# Fitting a nanobody to a Sphingomonadales ABM domain

This site mixes two kinds of chemistry. Hydrophobic side chains offer a surface to pack against, but acidic and basic groups lie around them, beside a strand whose backbone can form hydrogen bonds. A binder has to cover the greasy part without stranding the polar groups. The target is an ABM domain-containing protein from Sphingomonadales, and the binder is a nanobody.

Target sequence: MAFSFLSRFRIKGECEDEFLALAREMEVLAQQEPGTLHYKFFRLAEPGMFAVHESFVDQQADEAHMAYAHNRPLIARIVDCMDGAYERELLFDLEPHPKG

Starting nanobody: QVQLVESGGGLVQPGGSLRLSCAASGSDYIVYRSGWYRQAPGKQRELVAHIRASGTTNYADSVKGRFTISRDNAKNTVYLQMNSLKPEDTAVYYCNELIWKPPRGGDTSGEFYDSWGQGTQVTVSS

This is the structural model for those sequences.
């Protein structure tokens, strides 16, 4: 069963160009990661608001993604670009119904 | 846990230079900010310098222009280059890293925690 979530966050106005470059780099690297099924950033309708949709083969693959040496500095820089808390919402497939 | 090991302290004459190193060991952590603090006898611990993941630096006024903080991400090491040392720079210097722990499992948010080294003595005297 895939482990999937959508995270929403605000990016500081002065950091937006840096964030966009970091997000693009993270997407490229994610394509090469075993266990990462989907990893894509989105701009939301509200100015300054963004999201990332992430999907992994399992929870362990999510943890591995965050632990890769090439990802850690990029994640830290993205978090530094955020204005306020980052929060994620777990996503479950509609059909067949996931068992939890 | 993250372990921080400082090195490079010692005795130096006024006007001299020292380079402090702080090597981080362990895995599965994201360094948000690295810094150096110092504590002279009978004084409170004070910030000397910090560097954020973006590379943005901040220095105490008393060391500005004389000290430089930098980080080597490949080696998980942060440095403090101390030039033009003065007797008032004498203190125990502590490495600090603010670590962001991403959410895991059902968590909706991450958390920050501090990690500290044991300190290295810097003594500036003639």
């Amino acid at each position: 069963m895939a482990f999937s979530f959508l995270s929403r966050f605000r990016i500081k106005g002065e950091c937006e160009d840096e964030f966009l470059a970091l997000a693009r780099e993270m997407e490229v690297l994610a394509q090469q990661e075993p266990g990462t099924l989907h990893y894509k950033f989105f701009r939301l309708a509200e100015p300054g608001m963004f999201a990332v949709h992430e999907s992994f083969v399992d929870q362990q693959a999510d943890e591995a993604h965050m632990a890769y040496a090439h990802n850690r500095p990029l994640i830290a820089r993205i978090v530094d670009c955020m204005d306020g808390a980052y929060e994620r919402e777990l996503l479950f497939d509609l059909e067949p119904h996931p068992k939890g | 846990q993250v372990q921080l090991v400082e090195s490079g302290g010692g005795l130096v004459q006024p006007g001299g230079s020292l380079r402090l190193s702080c090597a981080a060991s362990g895995s599965d952590y994201i360094v948000y900010r690295s810094g150096w603090y110092r504590q002279a006898p009978g004084k409170q611990r004070e910030l000397v310098a910090h560097i954020r993941a973006s590379g943005t630096t901040n220095y105490a006024d008393s060391v500005k222009g004389r000290f430089t903080i930098s980080r080597d991400n490949a080696k998980n090491t942060v440095y403090l280059q101390m030039n033009s040392l003065k007797p008032e720079d004498t203190a125990v210097y502590y490495c600090n890293e603010l670590i962001w722990k991403p959410p895991r499992g059902g968590d909706t948010s991450g958390e920050f925690y501090d990690s500290w080294g044991q300190g290295t003595q810097v003594t500036v005297s003639s």

However plausible they look, all structures and binding effects here are computed predictions, not measurements. Residues are numbered sequentially along each chain, without an antibody numbering scheme. Each mutant carries one edit and is compared with the reference, the best design up to that point.

## The target's helix and strand

Binder Ser27, in CDR1, only grazes the target's helical Arg72. Is predicted binding preserved, improved or reduced after S27E?

Reduced. The mutant has no reliable pose, so its contacts cannot be read. A glutamate near an arginine suggests a salt bridge, but opposite charges at the rim may be too loosely placed to pay off.

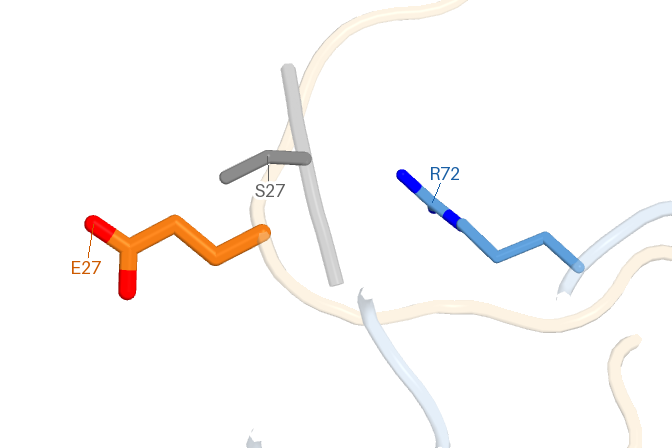
The S27E edit near target Arg72, with the old side chain in gray, the new one in orange and the target in blue. The close-ups each come from a single predicted structure, whose polar contacts are dashed; the description keeps to bonds found in a majority of the models.

Binder Trp100, in CDR3, rests against target Ile75, Val79 and Tyr86. True or false: the W100L mutant and the reference are predicted to bind about equally?

False; the mutant is predicted to bind worse, and its placement becomes uncertain. Leucine is still hydrophobic, but probably too small to span this patch as the broad indole ring does.

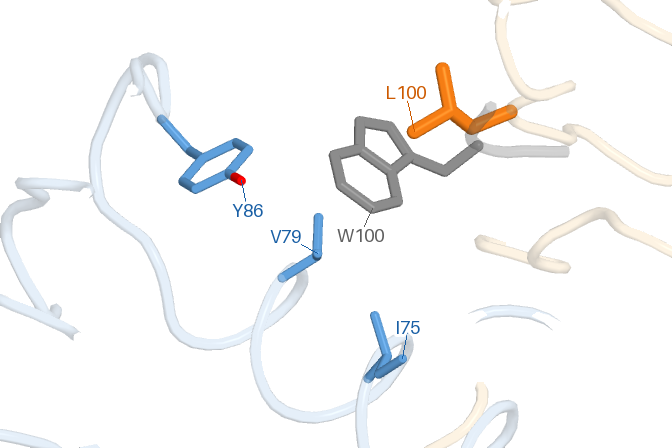
W100L laid onto the earlier design's pose, with target Ile75, Val79 and Tyr86.

The backbone of binder Gly105, also in CDR3, hydrogen-bonds to Arg88 on the target's strand. Would someone ordering G105L expect better or worse binding than from the reference?

Worse; predicted binding drops, with no dependable docking. Glycine permits backbone angles that leucine disfavors, and the loop may need that freedom here.

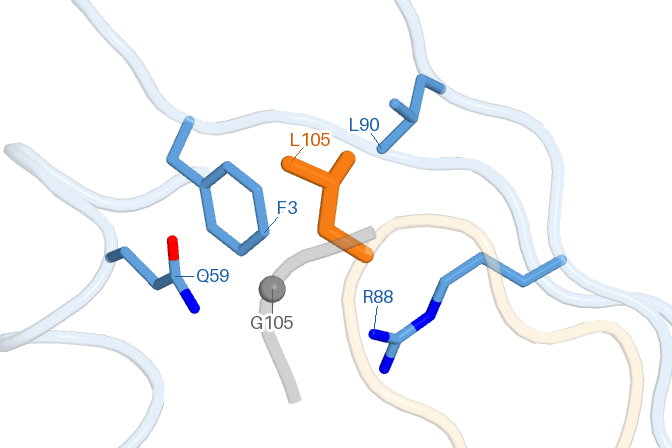
G105L beside target Phe3, Gln59, Arg88 and Leu90.

Binder Thr108 pairs backbone to backbone with target Arg88. Is the T108P version predicted to be a better binder than the reference?

No, it is predicted to be poorer, and no trustworthy pose emerges. Proline lacks an amide hydrogen and restricts the backbone, either of which could spoil pairing with a strand.

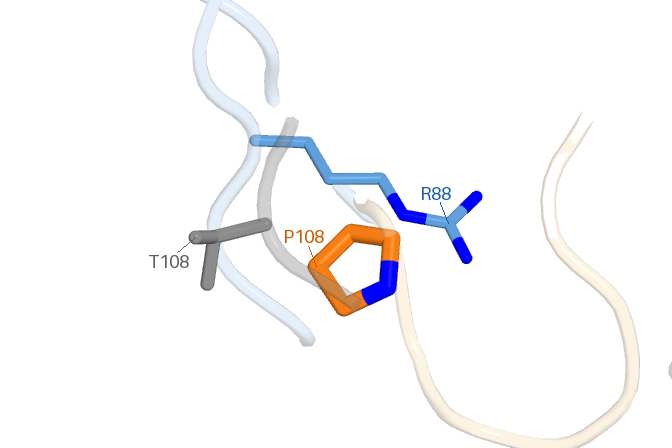
T108P laid onto the earlier design's pose, next to target Arg88.

Binder Val31, in CDR1, just brushes Ala76 on the target's helix. How does V31I alter the predicted interaction?

It enhances it, and this mutant becomes the reference. Ile31 itself still only brushes Ala76. Elsewhere, binder Tyr32 gains packing on Ala76 and binder Phe112 on Val79. Meanwhile Tyr32 loses its hydrogen bond to target Asp80, and binder Ile30 and Trp100 lose contact with Arg72 and Ile75, respectively. The extra carbon may reseat the loops, though this mixed exchange does not clearly explain the gain.

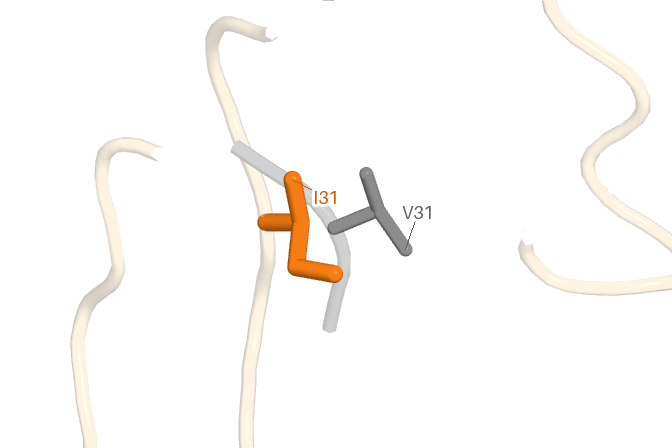
V31I, with no target residue close enough to be drawn.

## The CDR3 prolines

Binder Pro103 lies against target Tyr86 and Arg88. Is the P103V mutant expected to be a poorer binder than the reference?

Yes, far poorer in the prediction, and its position on the target is unresolved. Valine is similar in size and also nonpolar, so the likely loss is the ring, which both shapes the loop and fits against these side chains.

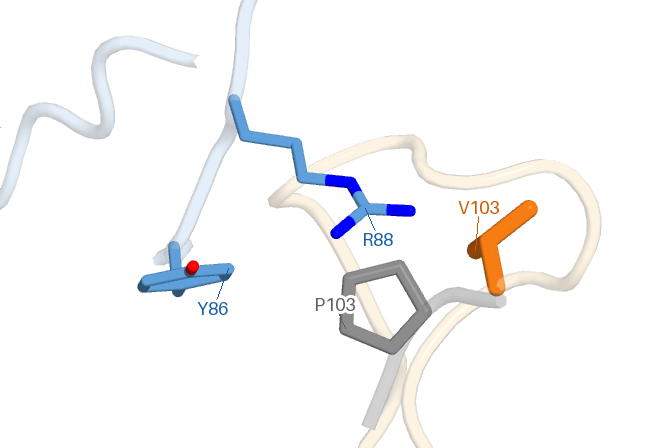
P103V laid onto the earlier design's pose, with target Tyr86 and Arg88.

Its neighbor, binder Pro102, touches target Met66. Does P102D preserve, improve or reduce predicted binding?

It reduces it sharply, leaving no credible pose. Aspartate would bring a charge to a hydrophobic contact while also loosening the loop, and this mutant cannot separate the two effects.

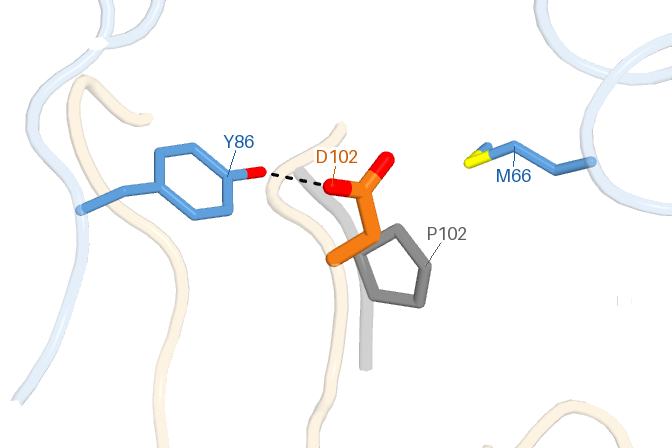
P102D near target Met66 and Tyr86.

## CDR2 and the charged rim

Binder Arg52 packs against target Asp80 and forms a salt bridge with it, but also sits near the like-charged Lys12. True or false: R52P and the reference are predicted to bind about equally?

True, and the reference stays. Pro52 makes no consistent target contact, and the nanobody adopts a different pose. Relief from Lys12 might offset the lost salt bridge, but the changed pose means the tie says little about that bridge's worth.

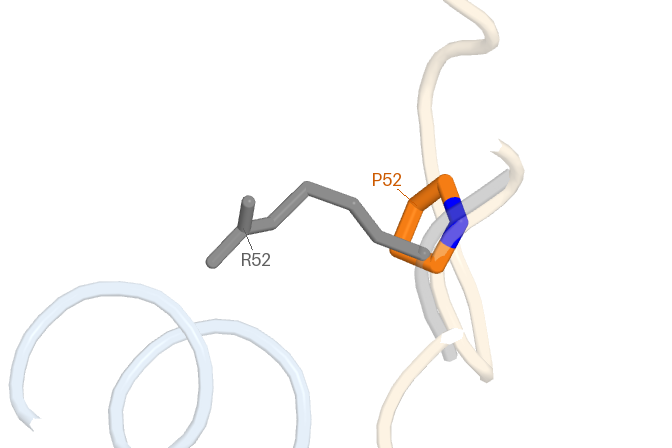
R52P with the old binder laid onto the new pose and no target residue close enough to be drawn.

In the current reference, binder Ser54 only skims target Glu18 and Arg77. Is S54N expected to bind better or worse?

Better; predicted binding improves greatly, making this the new reference. Asn54 hydrogen-bonds to Glu18 and packs against both Glu18 and Arg77, although binder Phe112 loses its contact with Val79. The longer, neutral amide seems to reach groups that serine cannot, without repelling either charge.

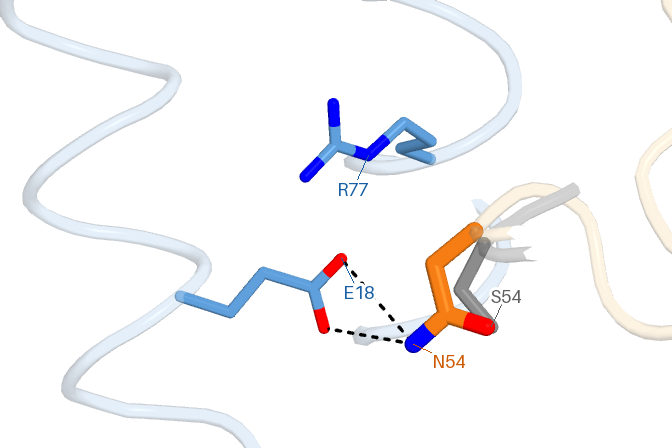
S54N with target Glu18 and Arg77.

## Around the hydrophobic patch

Binder Phe112, in CDR3, now leans on target Tyr86. Is the F112K version a better predicted binder than the reference?

Yes, and it takes over as the reference. Lys112 packs against target Val79 and hydrogen-bonds to the backbone of Val79 and Met82. Binder Trp100 regains Ile75, and binder Gly110 pairs with the backbone of Tyr86, while binder Asp107 loses its backbone hydrogen bond to Arg88. Lysine probably suits this spot because its carbon chain supplies packing while its amine caps exposed carbonyls at the end of the helix.

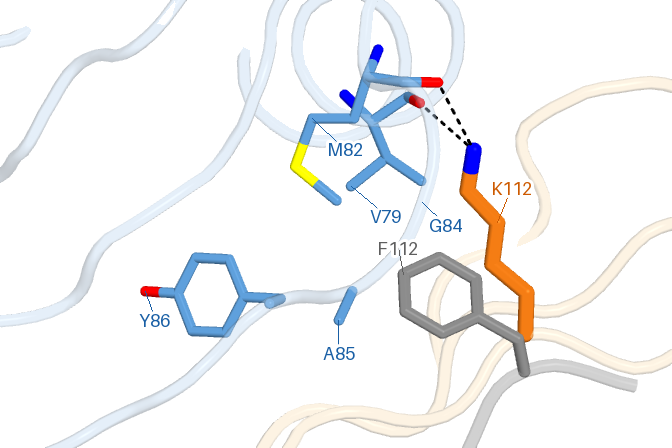
F112K among target Val79, Met82, Gly84, Ala85 and Tyr86.

Binder Gly106, in CDR3, makes only glancing contact with target Leu90. What does G106F do to the predicted interaction?

It leaves it essentially unaltered, so the edit is not kept. Phe106 does pack against target Phe3 and Leu90. That gain may be canceled by the loss of glycine's backbone freedom.

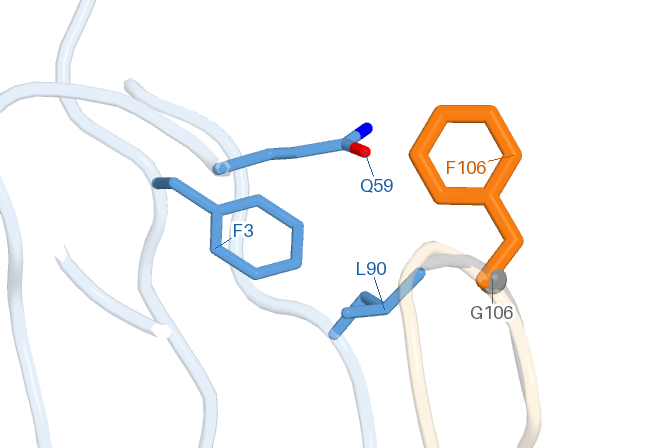
G106F beside target Phe3, Gln59 and Leu90.

Binder Ile30, in CDR1, sits against target Ile75 and Ala76. Is I30W a poorer predicted binder than the reference?

Yes, poorer. Trp30 keeps those contacts and also reaches target Met66 and Arg72. In CDR3, Asp107 recovers its backbone hydrogen bond to target Arg88, but Pro103 loses its own, and Arg104 no longer packs against target Glu63. The bulky ring may nudge CDR3 out of its preferred fit.

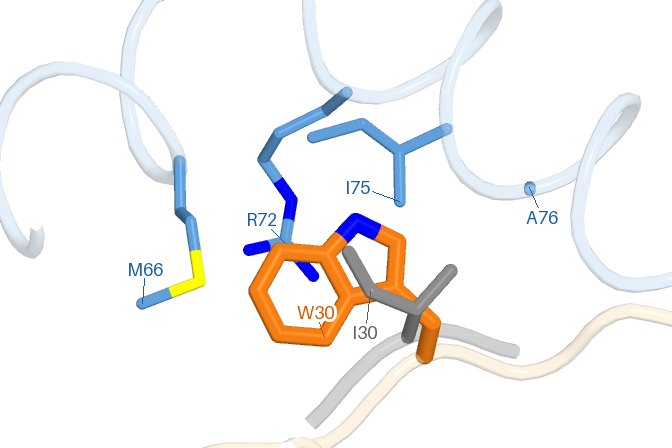
I30W against target Met66, Arg72, Ile75 and Ala76.

Binder Ala53, in CDR2, nestles against target Ala76 and Arg77, and its backbone hydrogen-bonds to Asp80. Is predicted binding preserved, improved or reduced with A53N?

Reduced. Of those contacts, Asn53 keeps only Ala76, although binder Asp107 regains its bond to Arg88. A small side chain apparently lets this backbone approach the helix. The asparagine that helps at position 54 seems to get in the way one residue earlier.

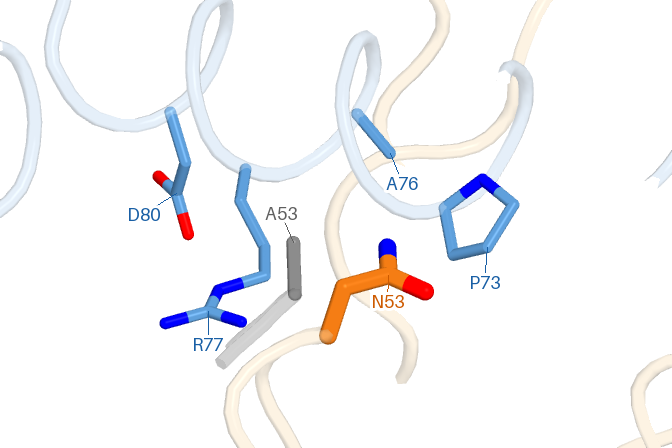
A53N near target Pro73, Ala76, Arg77 and Asp80.

## CDR3 beside the strand

Binder Arg104 packs against target Glu63 and forms a salt bridge with it. True or false: R104N is predicted to bind about as well as the reference?

True, so the reference is unchanged. Asn104 hydrogen-bonds to target Gln59 instead, and binder Asp107 again bonds to Arg88. These contacts may compensate for a salt bridge that competes with water.

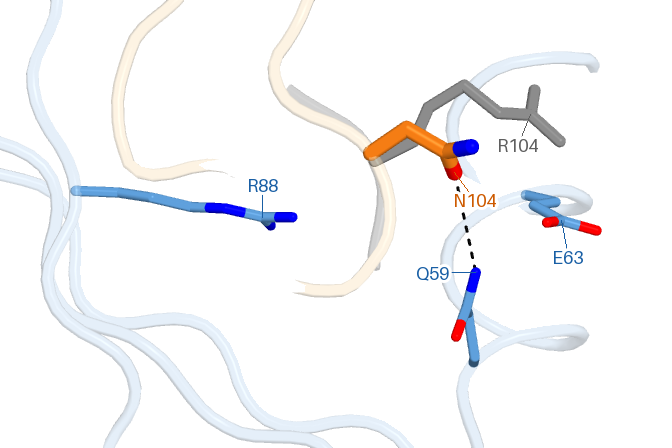
R104N with target Gln59, Glu63 and Arg88.

Binder Ser109 lightly touches target Tyr86, Glu87 and Arg88. Should S109R be expected to bind better or worse than the reference?

Neither; the prediction is about the same, and Ser109 stays. Arg109 packs against Glu87 and forms a salt bridge with it. Binder Trp100 trades target Ile75 for Met82, the backbone bond to Arg88 passes from binder Pro103 to Asp107, and binder Arg52 loses its packing on Asp80. The new charge pair may merely balance these shifts.

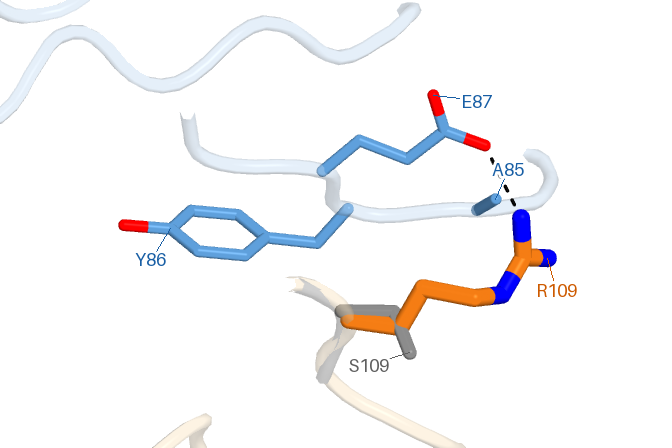
S109R beside target Ala85, Tyr86 and Glu87.

Binder Gly110 shares a backbone hydrogen bond with the backbone of target Tyr86. Does the G110L version come out as a better binder than the reference?

No, it is predicted to be far poorer. Leu110 packs against Tyr86 but forfeits the backbone pairing. Binder Trp100 also loses Tyr86, and binder Lys112 loses its bond to Met82. New contacts, from binder Ala53 to Asp80 and from Asp107 and Thr108 to Arg88, do not make up for this. A side chain here probably wedges the loop away from the target.

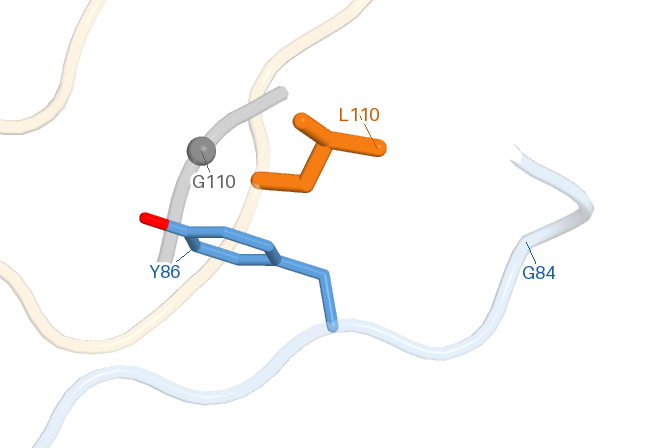
G110L next to target Gly84 and Tyr86.

## The whole interface

The best design carries V31I, S54N and F112K. It is predicted to bind far better than the starting nanobody, and its interface is modelled with confidence.

Final nanobody: QVQLVESGGGLVQPGGSLRLSCAASGSDYIIYRSGWYRQAPGKQRELVAHIRANGTTNYADSVKGRFTISRDNAKNTVYLQMNSLKPEDTAVYYCNELIWKPPRGGDTSGEKYDSWGQGTQVTVSS

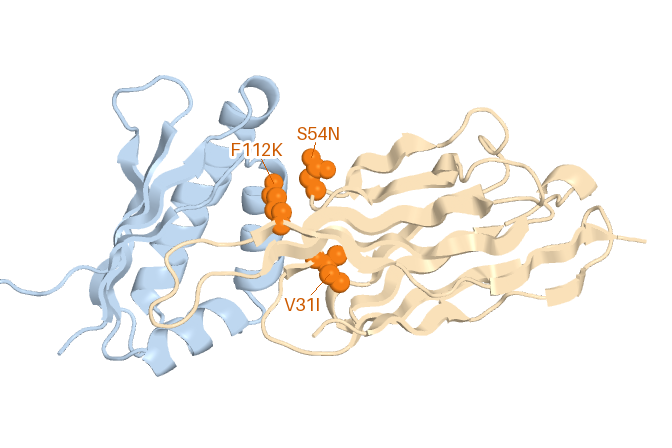
The final complex, with the target in pale blue, the binder in pale orange and the side chains that differ from the start as orange spheres.

What does this target want from a binder?

The predictions favor a large aromatic at binder position 100, covering target Ile75, Val79 and Tyr86, with prolines at 102 and 103 against Met66, Tyr86 and Arg88. They also favor a CDR3 backbone that can pair with target Tyr86 and Arg88, which means keeping glycine at 105 and 110 and avoiding proline at 108.

Along the helix, they prefer isoleucine at binder positions 30 and 31 and a small residue at 53. Target Asp80 is met by binder Tyr32, Arg33, Arg52 and the backbone of Ala53. The favored polar additions are an amide at 54 that reaches target Glu18 and a lysine at 112 that reaches the backbone of Val79 and Met82.

Binder positions 104, 106 and 109 tolerate the edits tried, with no predicted gain from extra packing at 106 or a new salt bridge at 109. The predictions argue against an acid at 27 or 102, and against added bulk at 30, 53, 105 or 110, even where it reaches more of the target.